# Replacements in an antibody Fv against a Pseudomonas DUF1652 protein

The target is a DUF1652 domain-containing protein from Pseudomonas, possibly a single domain of it: MFLSALELRNIIESSFLPKRCQCTLSPDLSMTVKVYADGETDQLDLLKTGINARQLNGCREINELIAVLRTDLQNHYAEPGHSEGMRKVL

The starting Fv, with its heavy chain (HC) and light chain (LC) each numbered sequentially: VH: QVELVQSGAEVKKPGESLKISCKGSYYTSTNYLIGWVRQAPGKGLEWMGIITPGYSLIRYSPSFQGQVTISADKSISTAYLQWSSLKASDTAMYYCATTKRYGPHYAYWGQGTLVTVSS VL: DIALTQPASVSGSPGQSITISCTGTSSDVLLLLFVSWYQQHPGKAPKLMIYDVSKRPSGVSNRFSGSKSGNTASLTISGLQAEDEADYYCSSYDFLKNQTVFGGGTKLTVL

The predicted pose of the binder on its target:
């Protein structure tokens, strides 16, 4: 595999700072990304499961994944049930 | 819009302690990241570390691990940088900074705190 | 082990384009995944000009652009103006050590 599990986790989690993000990788290389709501809570703003980590073979694939996840998170904030989905995350 | 306001300039002697502050003025209850950056006179930027007060993440540069303490008081949106015993080589401008969006970059910067350590 | 090398200085005339390079010290393919560029005028705090290699924050002139190729990132300033005279720092992230790294800085002189 191009990346270690530690490297991949650190890349994904750091790309969502300052938000708390947990990236887990199963033995079958299926990846789950959780992005938590602000505050001391276990409520999720994003849950993405079933990511095929075998396909993450270079910077391009990693950047594409991060872009998709960031877009999904932004769309979550834009939903009618969320106040000011366009407000800054600090 | 984020504003970061740092504590005022300090003149100290070697061996003295010091704690400087960085107060954020935007959304005090949200998760945020405060990075600390040193700039010695006439020198470049040096990353010292970060804190994410919302979930107690603290990371230090190896060059500063054990040399300073980074902390925060979430209830007043204030981060701190602290020395137990200053050295003349600690003379520098110290900036706090935070991100606007996701990722490890610094979009908003405090005005800097000049720390001068001399006999 | 991780370092970002920048030229100590560059210069250009008003209206010209200039490029400032930022080269990683290893073939670490991840070193430049998230490159940022900061402008610093004397006595002022740094200002973010470019993030994520090529993205420009709102309020930053489109004369500033970023790119990368291999282990070298580049900041290009087109239509050089006197107020562009400043120090410029690249920055990246070391994902093994979870650290931010700054380049040594480049002094831009506008002649």
């Amino acid at each position: 595999m191009f990346l270690s599990a530690l490297e991949l986790r650190n890349i994904i989690e750091s790309s969502f700072l300052p938000k708390r993000c947990q990236c887990t990788l199963s033995p079958d290389l299926s990846m789950t990304v959780k992005v938590y709501a602000d505050g001391e809570t276990d409520q999720l703003d994003l849950l993405k499961t079933g990511i095929n980590a075998r396909q993450l073979n270079g910077c391009r694939e990693i950047n594409e994944l991060i872009a998709v996840l960031r877009t999904d998170l932004q769309n979550h904030y834009a939903e009618p049930g969320h106040s000011e989905g366009m407000r800054k995350v600090l | 819009q984020v504003e970061l306001v740092q504590s005022g300039a300090e003149v100290k002697k070697p061996g003295e302690s010091l704690k400087i502050s960085c107060k954020g003025s935007y959304y005090t209850s949200t998760n945020y990241l405060i990075g600390w950056v040193r700039q010695a006179p006439g020198k470049g930027l040096e990353w010292m570390g970060i804190i994410t007060p919302g979930y107690s993440l603290i990371r230090y540069s190896p060059s500063f691990q054990g040399q300073v303490t980074i902390s925060a008081d979430k209830s007043i949106s204030t981060a701190y940088l602290q020395w137990s015993s200053l050295k003349a080589s600690d003379t520098a401008m110290y900036y706090c900074a935070t991100t606007k969006r996701y990722g490890p970059h610094y979009a908003y910067w405090g005005q800097g705190t000049l720390v001068t350590v001399s006999s | 082990d991780i370092a970002l090398t920048q030229p100590a200085s560059v210069s250009g005339s008003p209206g010209q384009s200039i490029t400032i390079s930022c080269t990683g010290t290893s073939s670490d393919v991840l070193l430049l995944l998230f490159v940022s560029w900061y402008q610093q005028h004397p006595g002022k705090a740094p200002k973010l000009m470019i993030y994520d290699v090529s993205k420009r924050p709102s309020g930053v002139s489109n004369r500033f652009s970023g790119s990368k190729s291999g282990n070298t990132a580049s900041l290009t300033i087109s239509g050089l103006q006197a107020e562009d005279e400043a120090d410029y720092y690249c920055s990246s992230y070391d994902f093994l050590k979870n650290q931010t790294v700054f380049g040594g800085g480049t002094k831009l002189t506008v002649l």

All structures and binding effects here are predictions, not measurements.

## LC L96S

LC L96, in CDR-L3, rests against target E7. What verdict would you give a serine here?

Favourable: predicted binding goes up, and this candidate becomes the parent, the design on which further replacements are made. The serine only grazes target L6, E7 and N10, and LC L30 loses its contact with target I11. A small polar side chain probably suits the neighbourhood of a charged glutamate better than a greasy one.

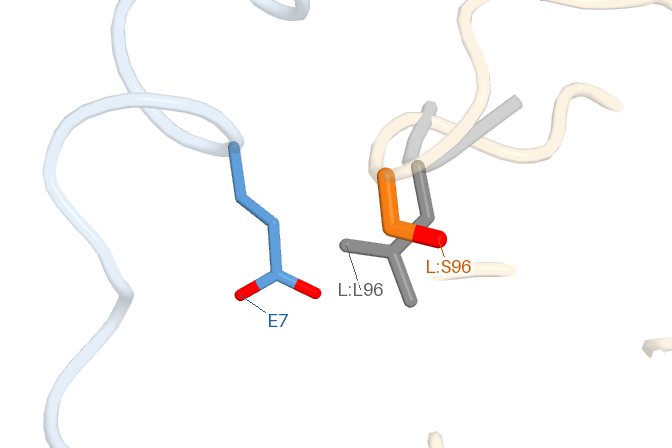
LC L96S beside target E7, with the old side chain in gray, the new one in orange and the target in blue. Here and below, any dashes link polar atoms that lie close in one sampled model; the discussion ignores those that don't recur across predictions.

## HC G103S

HC G103, in CDR-H3, forms a backbone-to-backbone hydrogen bond with target L17. By your best estimate, does serine strengthen, weaken or preserve binding?

It weakens binding greatly, by this prediction, and the parent stays. No reliable bound structure emerges. With the two backbones so close, there may be little room for a side chain.

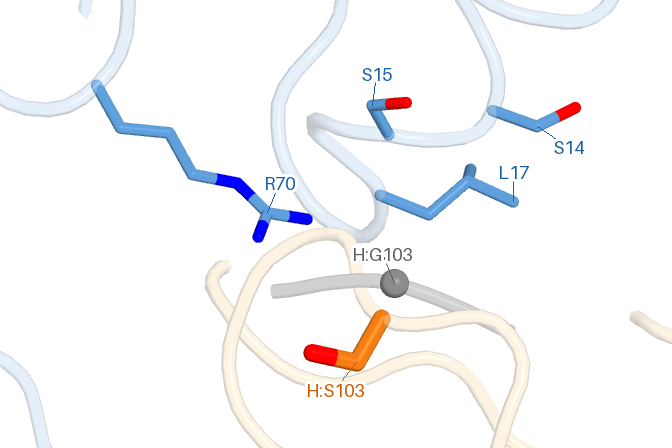
HC G103S laid onto the parent's pose, with target S14, S15, L17 and R70.

## HC Y26G and HC Y55L

HC Y26, in CDR-H1, lies against target L90. HC Y55, in CDR-H2, leans on target K19 and R20 and hydrogen-bonds to the K19 backbone. Does replacing them with glycine and leucine, respectively, weaken the interaction?

Yes, the predicted interaction is far weaker, and neither replacement is kept. The Fv can no longer be placed with confidence. Two aromatic rings and a bonding hydroxyl disappear together, so this candidate alone cannot apportion the loss.

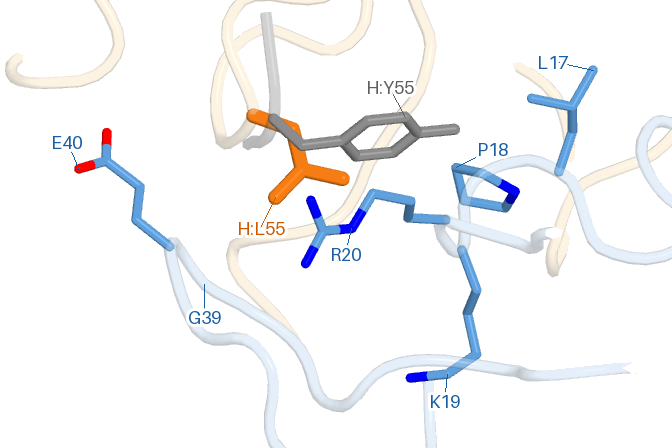
HC Y55L laid onto the parent's pose, with target P18, K19, R20 and their neighbours.

## HC Y102D

HC Y102, in CDR-H3, nestles among target F16, K19, R70 and L73. With aspartate there, does the binder attach better than before?

No, it is predicted to attach much less well, so the tyrosine stays. The bound arrangement becomes uncertain. Aspartate might seem a match for the nearby lysine and arginine, but the site probably needs a broad ring to cover their aliphatic stems and the two hydrophobic residues.

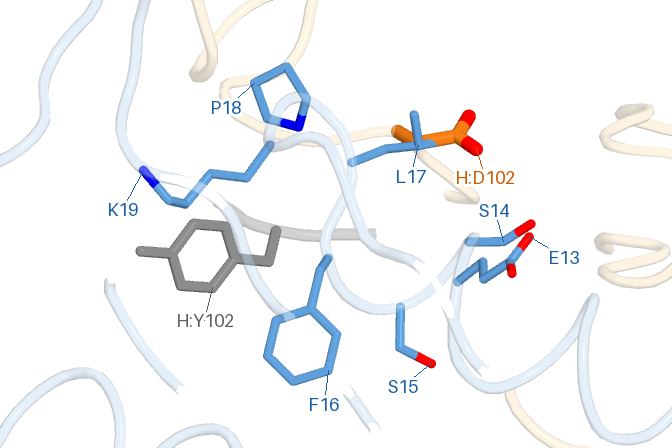
HC Y102D laid onto the parent's pose, with the target stretch from E13 to K19.

## HC Y26G

Here HC Y26, which touches target L90 at the end of the chain, changes alone. Would glycine hurt the binder's grip?

Yes, modelled binding drops sharply, and the parent is retained. No dependable pose is found, even with HC Y55 intact. Glycine removes the ring's contact surface and may also make CDR-H1 too flexible to hold its shape.

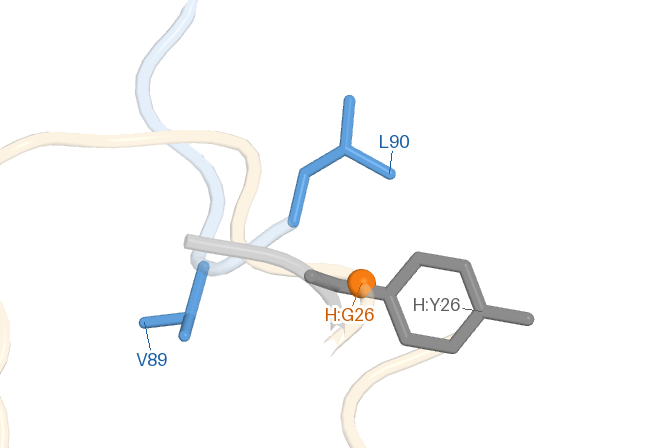
HC Y26G laid onto the parent's pose, with target V89 and L90.

## HC G103A

Alanine adds just a methyl group to HC G103, whose backbone pairs with that of target L17. Would this candidate be preferred over the parent?

No, the parent is expected to bind far better. The candidate has no well-defined position on the target. Since alanine and serine both fare badly, the likely issue is having any side chain, which could crowd the contact or restrict the loop's backbone angles.

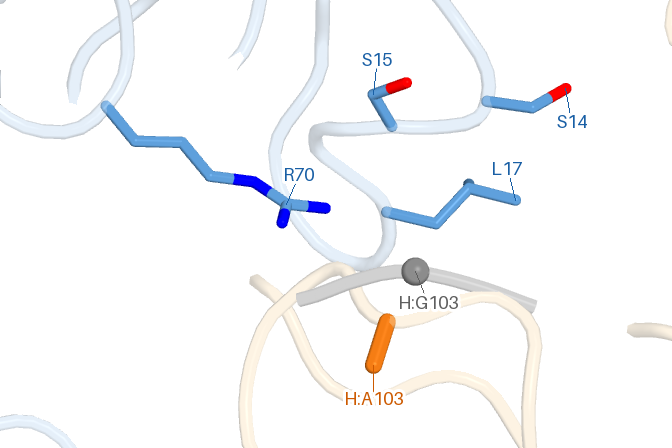
HC G103A laid onto the parent's pose, with target S14, S15, L17 and R70.

## HC Y55Q

HC Y55 lies along target K19 and R20 and hydrogen-bonds to the K19 backbone. What is your verdict on glutamine in its place?

Strongly unfavourable: computed binding falls a long way, and the tyrosine is kept. The complex is too uncertain to show new contacts. Glutamine can form hydrogen bonds, which suggests that tyrosine's flat surface, reach and rigidity matter as well as its polar tip.

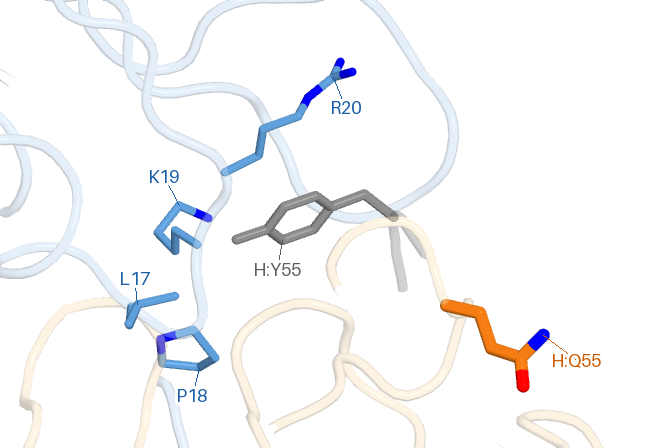
HC Y55Q laid onto the parent's pose, with target L17, P18, K19 and R20.

## LC N98Q

LC N98, in CDR-L3, sits against N10 on a target helix. Would you estimate that glutamine, one methylene longer, strengthens, weakens or preserves binding?

It weakens predicted binding, and the parent stands. The glutamine finds no lasting contact, the Fv shifts, and LC F95 loses its packing against target N10. The amide group is the same, so the extra length is the probable cause.

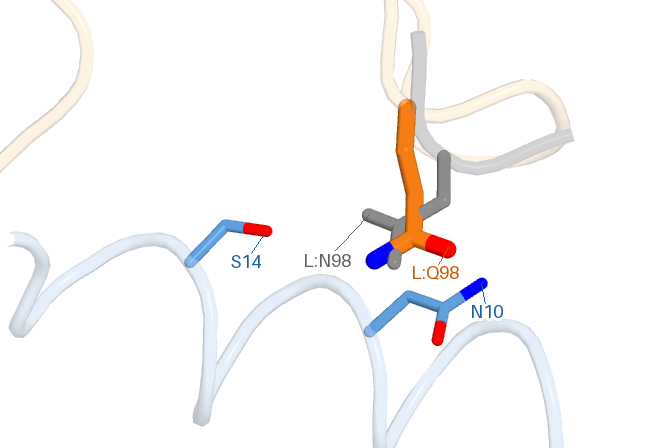
LC N98Q with target N10 and S14.

## HC Y32K and HC R59Q

HC Y32, in CDR-H1, only brushes target P18, and HC R59, in CDR-H2, touches target L17 just as lightly. Does changing them to lysine and glutamine, respectively, weaken the interaction?

Yes, by a wide predicted margin, and the pair is dropped. No trustworthy pose remains. Such faint contacts do not explain so large a loss; either residue might help shape the loops, but their effects cannot be separated here.

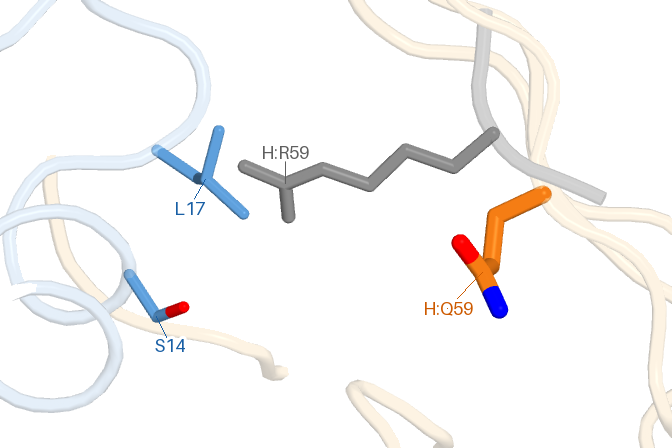
HC R59Q with target S14 and L17.

## HC Y27L

HC Y27, in CDR-H1, contacts target V89. Could you say whether the binder attaches better with leucine there?

No, modelled attachment is much poorer, and the parent is unchanged. Where the Fv would sit becomes unclear. Leucine is normally a reasonable partner for valine, so hydrophobicity alone seems insufficient, and the tyrosine may also brace its own loop.

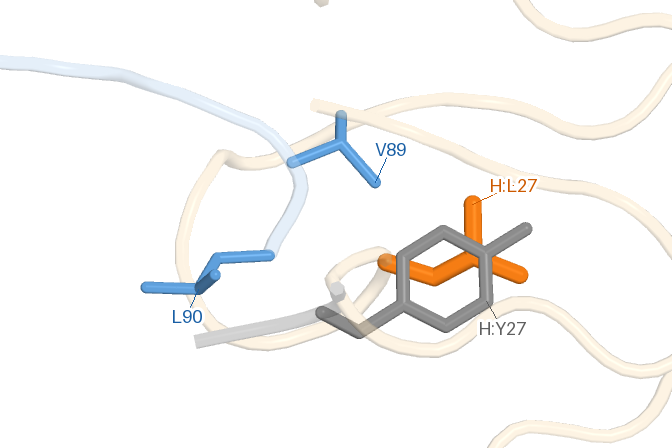
HC Y27L laid onto the parent's pose, with target V89 and L90.

## LC N98D

LC N98 touches target N10, and aspartate offers nearly the same shape with a negative charge. Would that hurt the binder's grip?

Yes, it is expected to weaken binding severely, so asparagine remains. No convincing complex is modelled. Aspartate lacks the amide's hydrogen-bond donor, and its charge may be costly to bury against neutral polar residues.

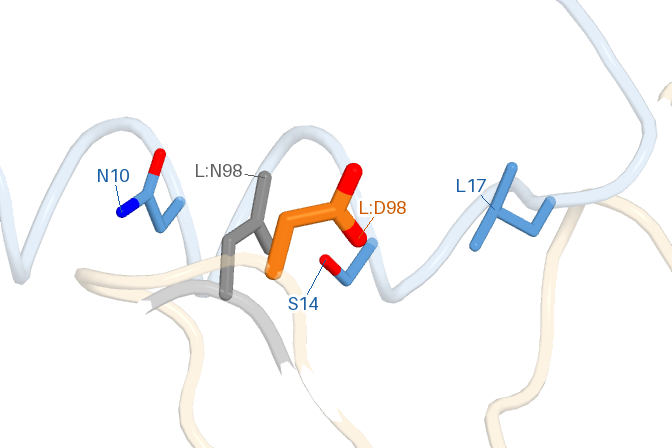
LC N98D laid onto the parent's pose, with target N10, S14 and L17.

## LC L30V

In the parent, LC L30 of CDR-L1 meets a hydrophobic patch of target L3, C59 and I62. Would a valine candidate be preferred for engaging the target?

Yes, it is predicted to bind better and becomes the parent. Valine keeps the contact with target L3 and trades C59 and I62 for I11. The shorter branched side chain may let the loop settle more comfortably while remaining hydrophobic.

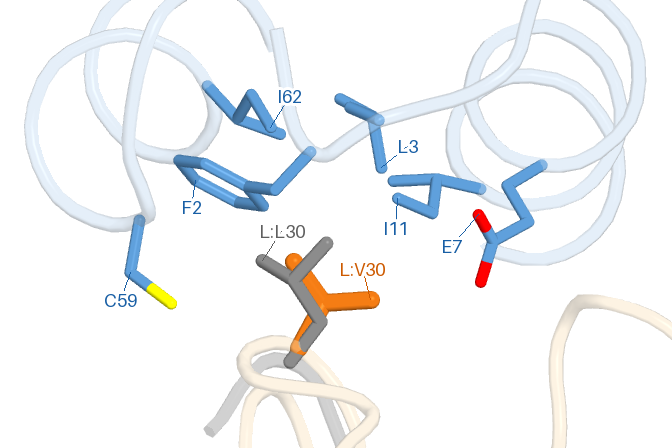
LC L30V with target F2, L3, E7, I11, C59 and I62.

## HC K100L and LC V53D

Neither HC K100, in CDR-H3, nor LC V53, in CDR-L2, touches the target consistently. What verdict would you give leucine at the first and aspartate at the second?

Favourable: computed binding rises, and both pass into the new parent. HC L100 rests on target L90, while LC D53 skims target N63. Elsewhere, HC T52 and HC Y55 gain packing against target P18, and HC R59 hydrogen-bonds to target S14. LC D28 is no longer close to the like-charged target E7, though LC V30 loses target L3 and I11.

The gain may come from this broader resettling of the interface, and neither replacement can be credited alone.

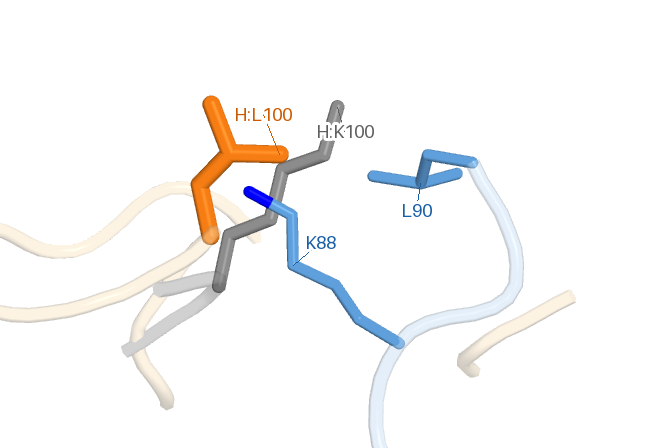
HC K100L with target K88 and L90.

## HC G103S and LC Y93N

HC G103 now makes backbone hydrogen bonds with both target S15 and L17. LC Y93, in CDR-L3, presses on target S14 and hydrogen-bonds to it. Do serine and asparagine, respectively, strengthen, weaken or preserve binding?

They weaken it, by this prediction, and neither is adopted. HC S103 makes only glancing contact with target S15, L17 and R70, and LC N93 has no stable partner. HC N31 gains a bond to the target P18 backbone and LC F95 gains packing on target N10. However, HC R59 and HC Y102 lose their bonds to target S14 and E84, and LC F34 leaves target S15.

The missing backbone bonds fit a need for glycine, although the LC replacement may contribute too.

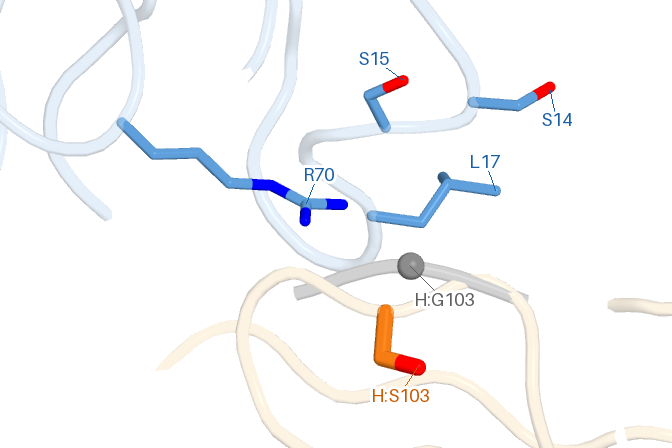
HC G103S with target S14, S15, L17 and R70.

## LC N98H

In this parent, LC N98 lies against target N10 and hydrogen-bonds to both N10 and S14. Does histidine weaken the interaction?

Yes, the modelled interaction is weaker, and the parent stays. Histidine keeps both contacts with target N10 but loses S14. HC R59 also loses its bond to target S14, and HC Y102 its bonds to target R70 and E84. Taken with glutamine and aspartate, this suggests that a short, neutral amide fits best beside this helix.

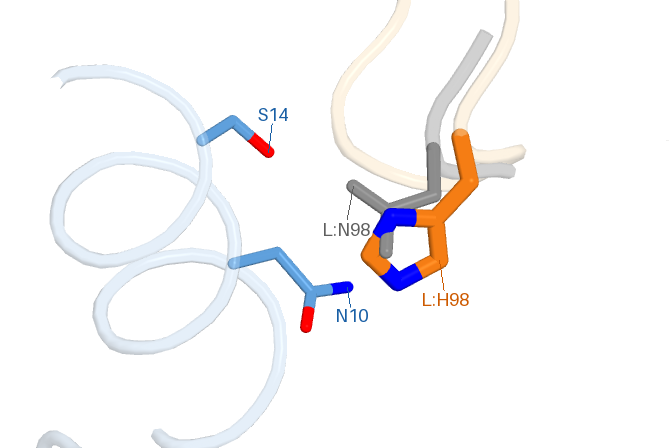
LC N98H with target N10 and S14.

## HC L100F

HC L100 contacts target L90. Does the binder attach better with the larger phenylalanine?

No, predicted attachment is about as before, so leucine is retained. The ring has no persistent target contact, HC T99 gains one with target P18, and HC Y102 loses its bond to target E84. The contact with target L90 therefore appears dispensable, or easily offset.

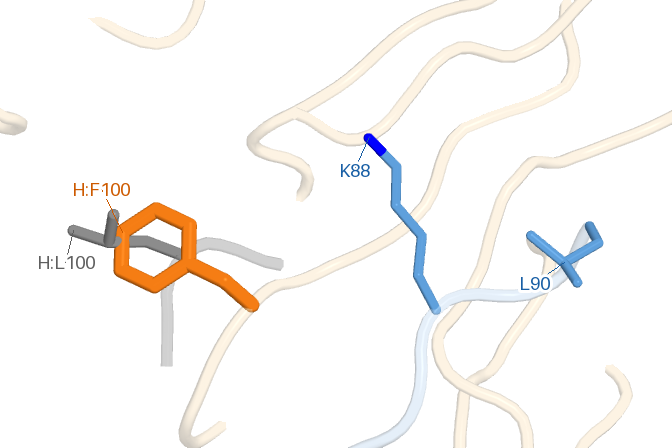
HC L100F with target K88 and L90.

## HC R101L

HC R101, in CDR-H3, hydrogen-bonds to target Q74. Would leucine hurt the binder's grip?

No, binding is expected to hold steady, and the parent is kept. Leucine lightly touches target L17, P18, R87, V89 and L90. HC S29 gains a hydrogen bond to target D38, while HC Y102 loses its bond to target E84. The arginine's bond probably adds little, or the new contacts make up for it.

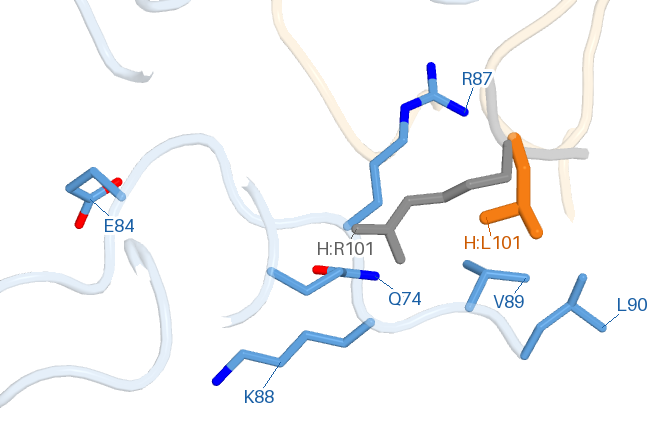
HC R101L with target Q74, E84 and R87 to L90.

## Which design comes out best?

The best design carries LC L96S, LC L30V, HC K100L and LC V53D, and is predicted to bind far better than the starting Fv, with a confidently modelled interface.

Its sequences: VH: QVELVQSGAEVKKPGESLKISCKGSYYTSTNYLIGWVRQAPGKGLEWMGIITPGYSLIRYSPSFQGQVTISADKSISTAYLQWSSLKASDTAMYYCATTLRYGPHYAYWGQGTLVTVSS VL: DIALTQPASVSGSPGQSITISCTGTSSDVVLLLFVSWYQQHPGKAPKLMIYDDSKRPSGVSNRFSGSKSGNTASLTISGLQAEDEADYYCSSYDFSKNQTVFGGGTKLTVL

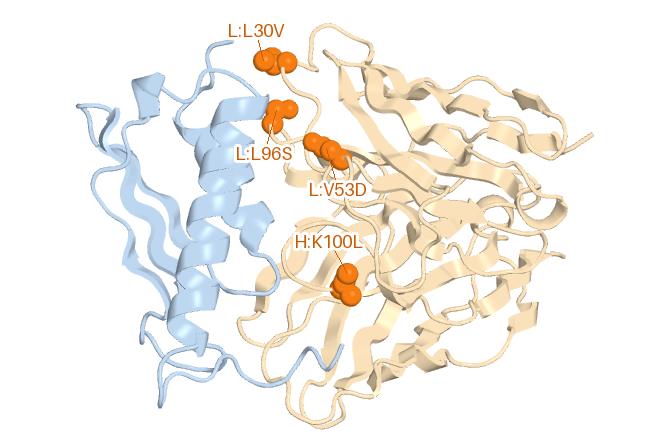
The whole final complex, with the target in pale blue, the binder in pale orange and side chains that differ from the start as orange spheres.

## What does this target want from a binder?

The predictions favour a close fit along target N10 to R20. That means glycine at HC 103 for backbone pairing with target S15 and L17, and asparagine at LC 98 to bridge target N10 and S14. They also favour tyrosines: HC Y102 among target F16, K19, R70 and L73, HC Y55 along target P18 to R20, and HC Y26 and Y27 near the target's C-terminal tail. Salt bridges from HC K74 to target E40 and LC D52 to target R70 appear in the model, but no candidate tests them.

Smaller side chains are favoured at two LC positions, a polar serine at 96 and a hydrophobic valine at 30. HC L100 and LC D53 are favoured as a pair, and there is room for phenylalanine at HC 100 or leucine at HC 101. The predictions argue against adding a side chain at HC 103, swapping those four tyrosines for smaller non-aromatic residues, or making LC 98 longer, bulkier or negatively charged.